Side-chain swaps in an antibody Fv against xanthine phosphoribosyltransferase

A lysine at the end of a helix stood out in this site on Lebetimonas xanthine phosphoribosyltransferase, with side chains from both chains of the starting antibody gathered around it. All structures and binding effects here were computed, and only experiments could confirm them.

Target sequence: MKFYSYEEMKIDLEKNQIPKPDAIVAIIRGGMTLAHHLAEIFNIKDVFTINASSYDKTTKLSTPKVWNIPNLNNYQNILVVDDISDSGDTFIEVMKKLKEKYPEKIFKSISIFYKPTSKYKPDYYFHETKEWIEFFWEKY

Starting Fv: VH: QVQLVESGGGVVQPGRSLRLSCAASGFTFSSYIMHWVRQAPGKGLEWVAVIMRRRSRKYYADSVKGRFTISRDNSKNTLYLQMNSLRAEDTAVYYCAREEYIKFNNTSYFDIWGQGTMVTVSS VL: DIQMTQSPSTLSASVGDRVTITCRASQSGDDNLAWYQQKPGKAPKLLIYKATTRQSGVPLRFSGSGSGTEFTLTISSLQPDDFATYYCQQEYLIYTFGQGTKVEIK

Here is the predicted structure of the unmutated complex.
Amino acid sequence: MKFYSYEEMKIDLEKNQIPKPDAIVAIIRGGMTLAHHLAEIFNIKDVFTINASSYDKTTKLSTPKVWNIPNLNNYQNILVVDDISDSGDTFIEVMKKLKEKYPEKIFKSISIFYKPTSKYKPDYYFHETKEWIEFFWEKY
Amino acid sequence: QVQLVESGGGVVQPGRSLRLSCAASGFTFSSYIMHWVRQAPGKGLEWVAVIMRRRSRKYYADSVKGRFTISRDNSKNTLYLQMNSLRAEDTAVYYCAREEYIKFNNTSYFDIWGQGTMVTVSS
Amino acid sequence: DIQMTQSPSTLSASVGDRVTITCRASQSGDDNLAWYQQKPGKAPKLLIYKATTRQSGVPLRFSGSGSGTEFTLTISSLQPDDFATYYCQQEYLIYTFGQGTKVEIK
Repeated sequence: MKFYSYEEMKIDLEKNQIPKPDAIVAIIRGGMTLAHHLAEIFNIKDVFTINASSYDKTTKLSTPKVWNIPNLNNYQNILVVDDISDSGDTFIEVMKKLKEKYPEKIFKSISIFYKPTSKYKPDYYFHETKEWIEFFWEKY
Repeated sequence: QVQLVESGGGVVQPGRSLRLSCAASGFTFSSYIMHWVRQAPGKGLEWVAVIMRRRSRKYYADSVKGRFTISRDNSKNTLYLQMNSLRAEDTAVYYCAREEYIKFNNTSYFDIWGQGTMVTVSS
Repeated sequence: DIQMTQSPSTLSASVGDRVTITCRASQSGDDNLAWYQQKPGKAPKLLIYKATTRQSGVPLRFSGSGSGTEFTLTISSLQPDDFATYYCQQEYLIYTFGQGTKVEIK
């Protein structure tokens, strides 16, 4: 198990210059912390959320359920944010649903970690990992 | 062609101050993370301080925190180290170093070093 | 904090010998480890970065290996130009050097 600290996040954000988007879409809940920090760095207020789950009640879904797709009509370049691309299923389905609803818009993805075994490699990530990650915001 | 040249070293008494400079040439200085690294006579390398691109965040080794200040002037392609309240254990050759960071691969290393400037703190 | 421990501290070897230097981290990181060569009165020179990648212009006899907490610099056939002090360095929150390994002529 690897711990990811607030100090590490500050350093990662300072070392990696991410292109400024028109809007940010955070995948809930994992993407919230990174999305907040990115919004502060970019000095933008157009931050939205989207939900995804691999279950409907007690039934494991073949693909994640995605809901609360935001209204993105006024934005062209959107950054989709999560904490880690683990299996990759969440990113795949979220990106698919966004591109289906908004085929003319540009979507890029970011996470803090990417597992090499993931089915989805984000456009931006700070670290590769094979370990389970505990994030600083998860310690209560 | 890429070059870092330190200056400003000398002999000073404990408790006094000294300012080091590092002149950069042959590359886009504002695009690089810059460091100070020191080496006491006959000893190993010790990291001292880092300044991020465009005068962003600064970080220091515990041994110098509160006494040293790293800064940069991107218009002059110059890195600085203000050293206050100097102690005998600060005696070292001070190198400036450029960090190459391969973004989205978390790969960093010091690819360019200056020749160093000697600071001697003695009574 | 991550501490970097090199072994041996000093190594005596002859031209043509295979030389191995070990660097151990107190805890696992991102394998963001570099090796530097330093000769007396000179600045360090980068040899290896990201544990295994040789810097441009570095002779093929230098190689890096390892991951996690243990890393190795190998010189396959020591040359006269290789008598120097070698340092490992890892970035994790801050930047930490090993204490150095001096390679001396036997």

Binder residues are marked HC (heavy chain) or LC (light chain), and unmarked residues belong to the target. Numbering is sequential along each chain. The lysine, K15, formed salt bridges with HC E99 and LC E91. Its helix also presented E7, E8, I11 and E14, and nearby lay K2 and loops carrying N16 to I18 and Y124 to H127. Each variant was built on and compared with the template, the best design up to that point.

1. HC R57K, HC F104I and LC L93E together were expected to lower affinity sharply. The variant could not be placed reliably on the target, so only the old contacts offered clues. HC R57 in CDR-H2 had formed a salt bridge with E14, and HC F104 in CDR-H3 had rested on I18 and Y124. LC L93 in CDR-L3 had lain against E7 and E8, where another carboxylate would plausibly be repelled, though no swap was tested alone.

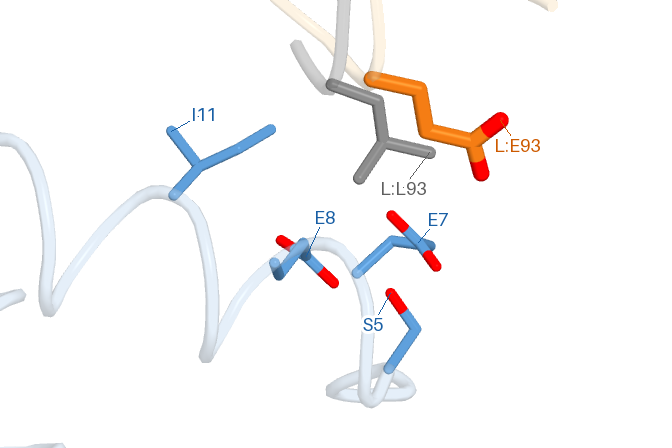
LC L93E laid onto the template's pose near target S5, E7, E8 and I11, with the old side chain gray, the new one orange and target residues blue. In every panel, a dashed line is a polar contact in that particular model; the description keeps to bonds found in a majority of the models.

2. Introducing HC N106S and LC L93N decreased predicted affinity, and the binding geometry was uncertain. HC N106 in CDR-H3 had touched and hydrogen-bonded to H127, which a shorter serine might not reach. Asparagine at LC 93 offered less nonpolar surface to the stems of E7 and E8. Either change could have been responsible.

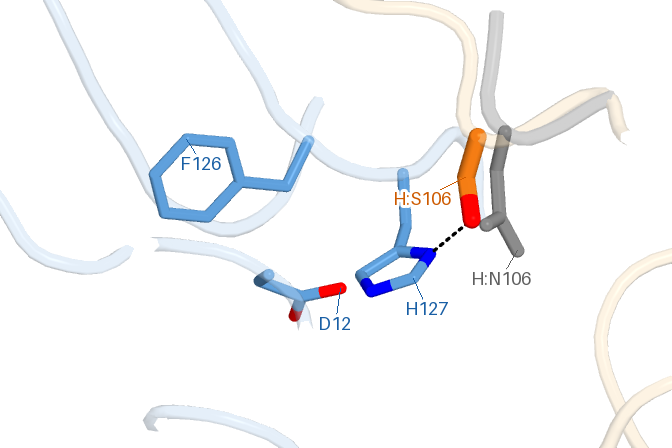
HC N106S near target D12, F126 and H127.

3. The modelled effect of HC Y101L and HC S108T, both in CDR-H3, was reduced target engagement. No dependable complex emerged. HC Y101 had leaned on K15 and N16 and hydrogen-bonded to the latter, a bond that leucine's side chain cannot make. HC S108 had only grazed K15, and threonine added a methyl group near that crowded lysine. The two effects could not be separated.

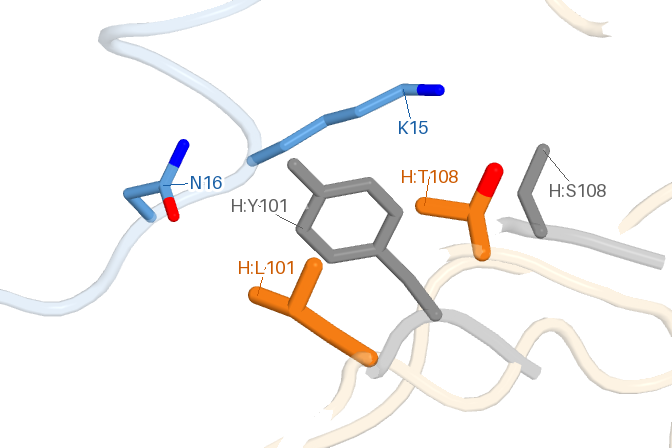
HC Y101L and HC S108T beside target K15 and N16.

4. HC M52Y, HC E99Q and LC D30L were evaluated together. This binder was predicted to bind far more weakly than the template, with no clear placement. HC M52 in CDR-H2 had covered E14 and K15, while LC D30 in CDR-L1 had paired with K2 and hydrogen-bonded to H127. Glutamine at HC 99 in CDR-H3 removed a countercharge for K15, a plausible but unproven cause.

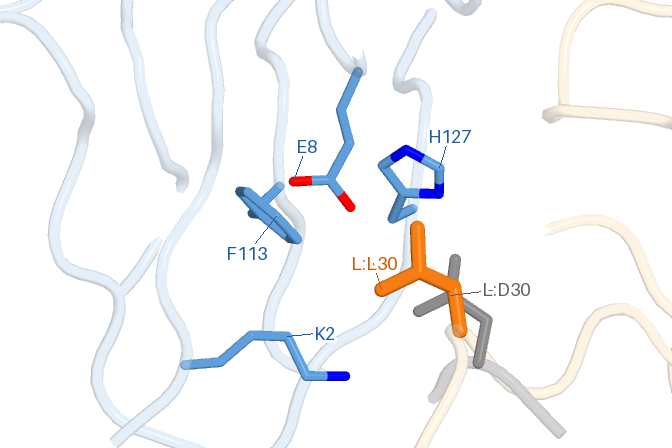
LC D30L among target K2, E8, F113 and H127.

5. HC R53T, HC R57D and HC Y59R, all in CDR-H2, were expected to leave affinity about intact. HC R53 had hydrogen-bonded to the backbone of E14 and K15, whereas threonine bonded to E14 through backbone and also to Q17. HC D57 replaced the E14 salt bridge with a like-charge approach. HC R59 kept the tyrosine's contact with I11 but came near the positive K10, and LC D30 lost its bond to H127. The contacts did not explain why so much apparent strain was tolerated. The template was retained.

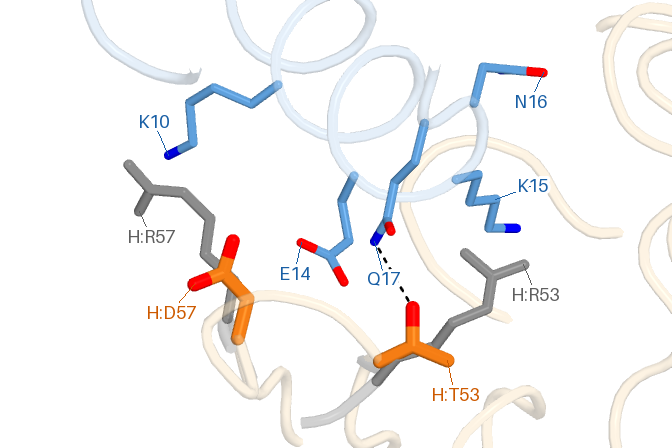
HC R53T and HC R57D near target K10, E14, K15, N16 and Q17.

6. Introducing HC I33T and HC Y101R greatly decreased predicted affinity and left the pose unresolved. Both original residues had pressed against K15, HC I33 from CDR-H1 and HC Y101 from CDR-H3. Threonine reduced the nonpolar cover for the lysine's stem, and arginine probably brought positive charge close to its tip. Both were reasonable suspects.

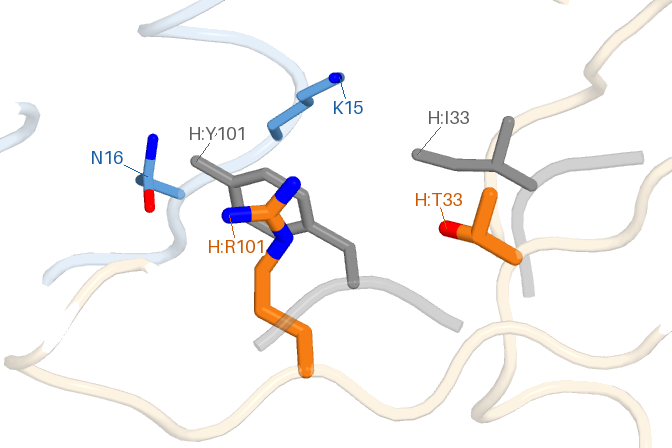
HC Y101R and HC I33T beside target K15 and N16.

7. For HC R57Q with HC E99Q, computed target engagement fell far below the template's. No trustworthy pose was found. The swaps neutralized the binder's side of the salt bridges to E14 and K15. Since variant 5 had tolerated losing HC R57, and both variants containing HC E99Q had fared very poorly, the charge facing K15 seemed the likelier requirement.

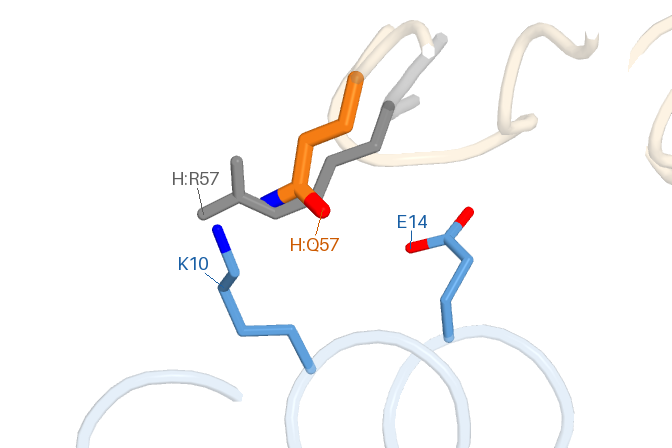
HC R57Q near target K10 and E14.

8. HC M52F, HC R53I and LC D30F were evaluated next. This binder was predicted to bind more strongly and became the template. HC F52 kept the methionine's contacts with E14 and K15 and also reached I11. HC I53 gave up the arginine's hydrogen bonds and only brushed E14. LC F30 exchanged the aspartate's polar bonds for packing against K2, F113 and H127, and HC Y59 gained a hydrogen bond to E7. Aromatic packing seemed to outweigh the lost bonds, although no single swap could be credited.

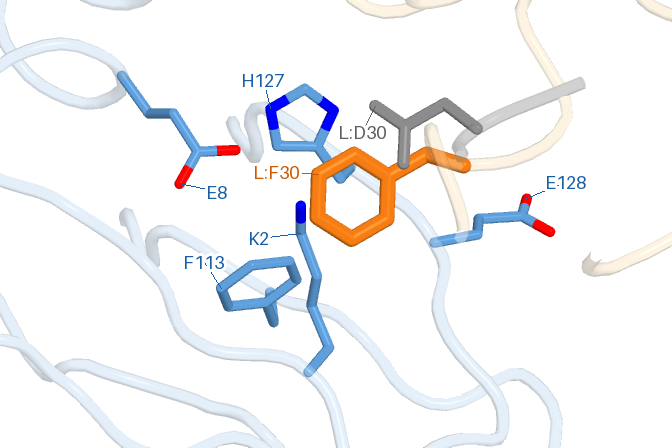
LC D30F among target K2, E8, F113, H127 and E128.

9. HC K103A and LC E91W were expected to leave affinity essentially unchanged. HC K103 in CDR-H3 had rested on K15 and N16, which alanine scarcely reached. LC E91 in CDR-L3 was by now only marginally in contact with K15, as was the tryptophan, which may explain the tolerance. HC F104 picked up Q17, while HC R57 lost its E14 salt bridge. Neither swap was kept.

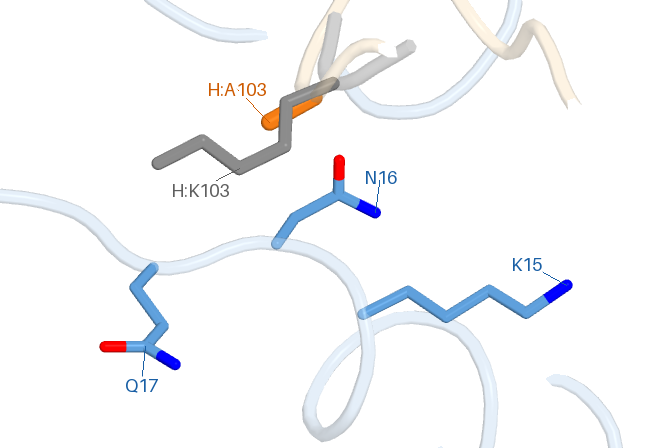
HC K103A near target K15, N16 and Q17.

10. Introducing HC Y101N alone increased predicted affinity, and the swap was carried forward. The tyrosine's packing and its bond to N16 gave way to faint contact with K15 and Q17. The gains lay elsewhere: HC F104 formed a backbone-to-backbone hydrogen bond with Y125, HC N106 bonded to the D12 backbone, and HC R54 met I41. HC F52 lost I11, HC Y59 lost E7, and HC N106 stopped packing on H127. A small, neutral, polar residue may have let CDR-H3 settle differently, as leucine and arginine might not have.

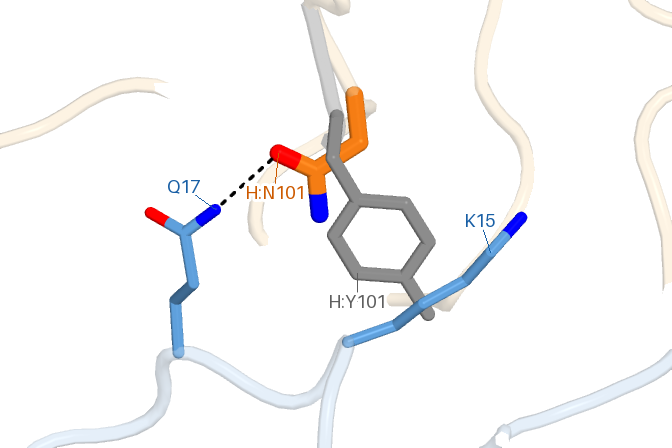
HC Y101N near target K15 and Q17, with the old binder laid onto the new pose.

11. With HC K103P and HC N105T in CDR-H3, modelled target engagement improved, giving a new template. The lysine had only skimmed Y124, and the proline lightly touched K15 and N16. The threonine lost the asparagine's packing on Y125 and found no stable partner. Elsewhere HC N101 bonded to the K15 backbone, HC R54 bonded to the L13 backbone, and HC F52 regained I11, while bonds to the backbone of D12, Y125 and F126 disappeared. Proline may have stiffened the loop usefully, but the contacts gave no clear explanation.

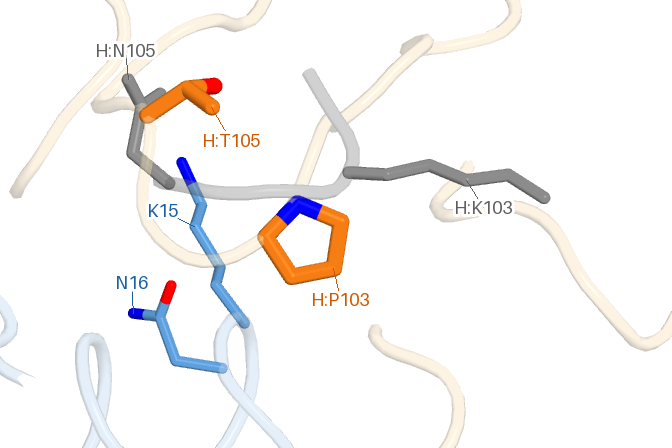
HC K103P and HC N105T near target K15 and N16, with the old binder laid onto the new pose.

12. HC F104N and LC G29V were evaluated as a pair. This binder was predicted to bind more strongly, and both swaps entered the template. HC F104 had spread across N16 to I18 and Y124 to F126. The smaller asparagine kept Y124 and paired its backbone with that of Y125. Neither residue at LC 29 in CDR-L1 held a lasting target contact. The pose shifted: HC R55 gained a salt bridge with E14, HC T105 reached Y125, and HC R54 moved its backbone partner from L13 to N16. HC F52 again lost I11, but HC R57 escaped the like charge of K10. The benefit probably came from this overall reseating.

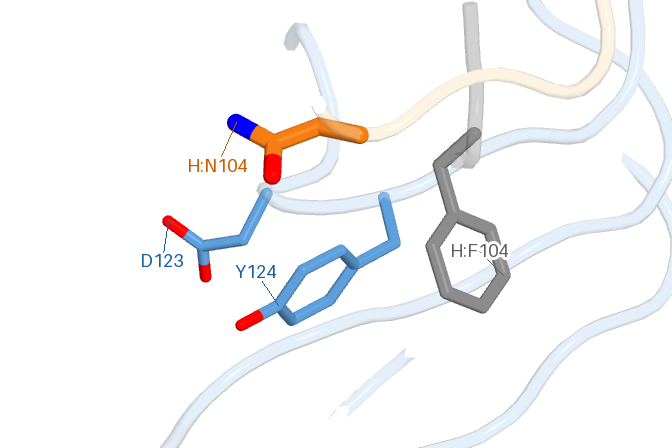
HC F104N near target D123 and Y124, with the old binder laid onto the new pose.

13. HC S108D alone was expected to lower affinity sharply. The serine had hydrogen-bonded to K15, and the aspartate formed a salt bridge with it instead. However, HC E99 lost its own bridge to K15, HC N104 lost its backbone bond to Y125, and HC T105 came off that residue. A few new contacts, including LC Y95 against K15, did not compensate. The added carboxylate apparently competed for the lysine and disturbed the loop.

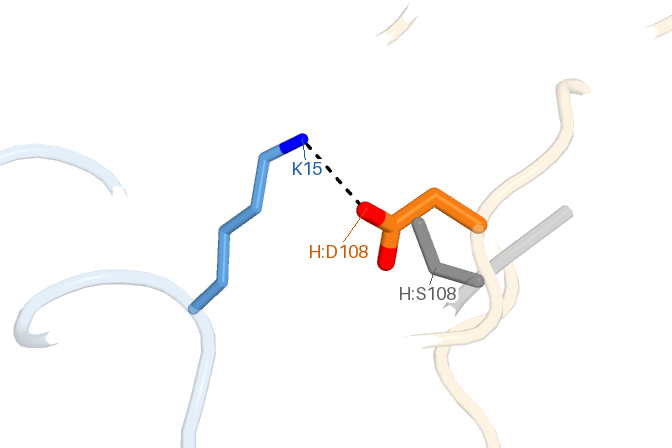
HC S108D beside target K15.

14. Introducing HC S31R, HC N106Q and LC E91D decreased predicted affinity. HC 31 in CDR-H1 hardly touched Q17 as either residue. HC N106 had hydrogen-bonded to D12, K15, N16 and F126, and the longer glutamine kept only the bonds to the backbone of D12 and F126. LC D91 retained its backbone bond to K15 and added a salt bridge, while HC R54 lost its N16 bond and HC R55 its E14 bridge. The thinner network around HC 106 was a plausible cause, though it was not isolated.

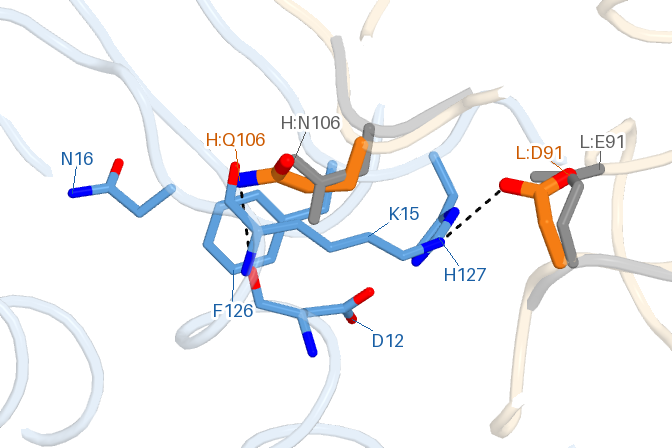
HC N106Q and LC E91D among target D12, K15, N16, F126 and H127.

15. The computed effect of HC R54L and HC R57D in CDR-H2 was reduced target engagement. Leucine kept contact with I41 and touched N16, but could not reproduce the arginine's hydrogen bond to the N16 backbone. Aspartate turned the E14 salt bridge into a like-charge contact. HC N106 also lost its bond to N16, and LC L93 slipped off I11. Because variant 5 had tolerated HC R57D, any cost of that swap seemed to depend on the pose or the accompanying changes.

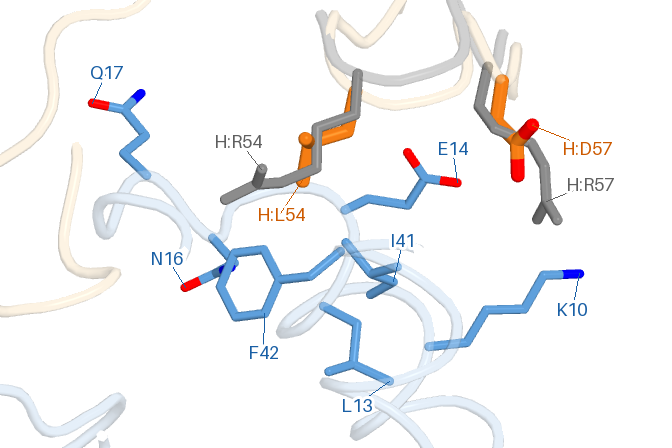
HC R54L and HC R57D near target K10, L13, E14, N16, Q17, I41 and F42.

Variant 12 was the best design overall, with a confidently modelled interface and far stronger predicted binding than the start. It carried HC M52F, R53I, Y101N, K103P, F104N and N105T, plus LC G29V and D30F.

Final Fv: VH: QVQLVESGGGVVQPGRSLRLSCAASGFTFSSYIMHWVRQAPGKGLEWVAVIFIRRSRKYYADSVKGRFTISRDNSKNTLYLQMNSLRAEDTAVYYCAREENIPNTNTSYFDIWGQGTMVTVSS VL: DIQMTQSPSTLSASVGDRVTITCRASQSVFDNLAWYQQKPGKAPKLLIYKATTRQSGVPLRFSGSGSGTEFTLTISSLQPDDFATYYCQQEYLIYTFGQGTKVEIK

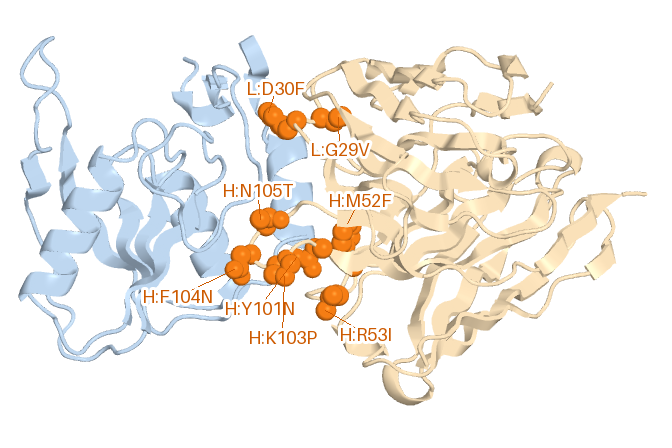
The whole final complex, with the target pale blue, the binder pale orange and side chains that differ from the start shown as orange spheres.

The predictions favored holding K15 with a carboxylate at HC 99, a neutral hydroxyl at HC 108 and an aromatic ring at HC 52. In CDR-H3 they favored compact asparagines: HC 101 near K15, HC 104 against Y124 and Y125, and HC 106 linking D12, N16 and F126. The best model placed arginines at HC 55 and 57 opposite E14, and another at HC 54 against the N16 backbone. It covered E8 and I11 with nonpolar or aromatic side chains from HC 59 and LC 92 to 94, and set a phenylalanine at LC 30 on the patch around K2, F113, H127 and I133.

The clearest thing to avoid was an extra acid at HC 108, where a new salt bridge came at the expense of an existing one. With less certainty, since the swaps came in groups, the predictions also disfavored neutralizing HC 99, changing the length of HC 106, placing leucine or arginine at HC 101, and making LC 93 polar or acidic.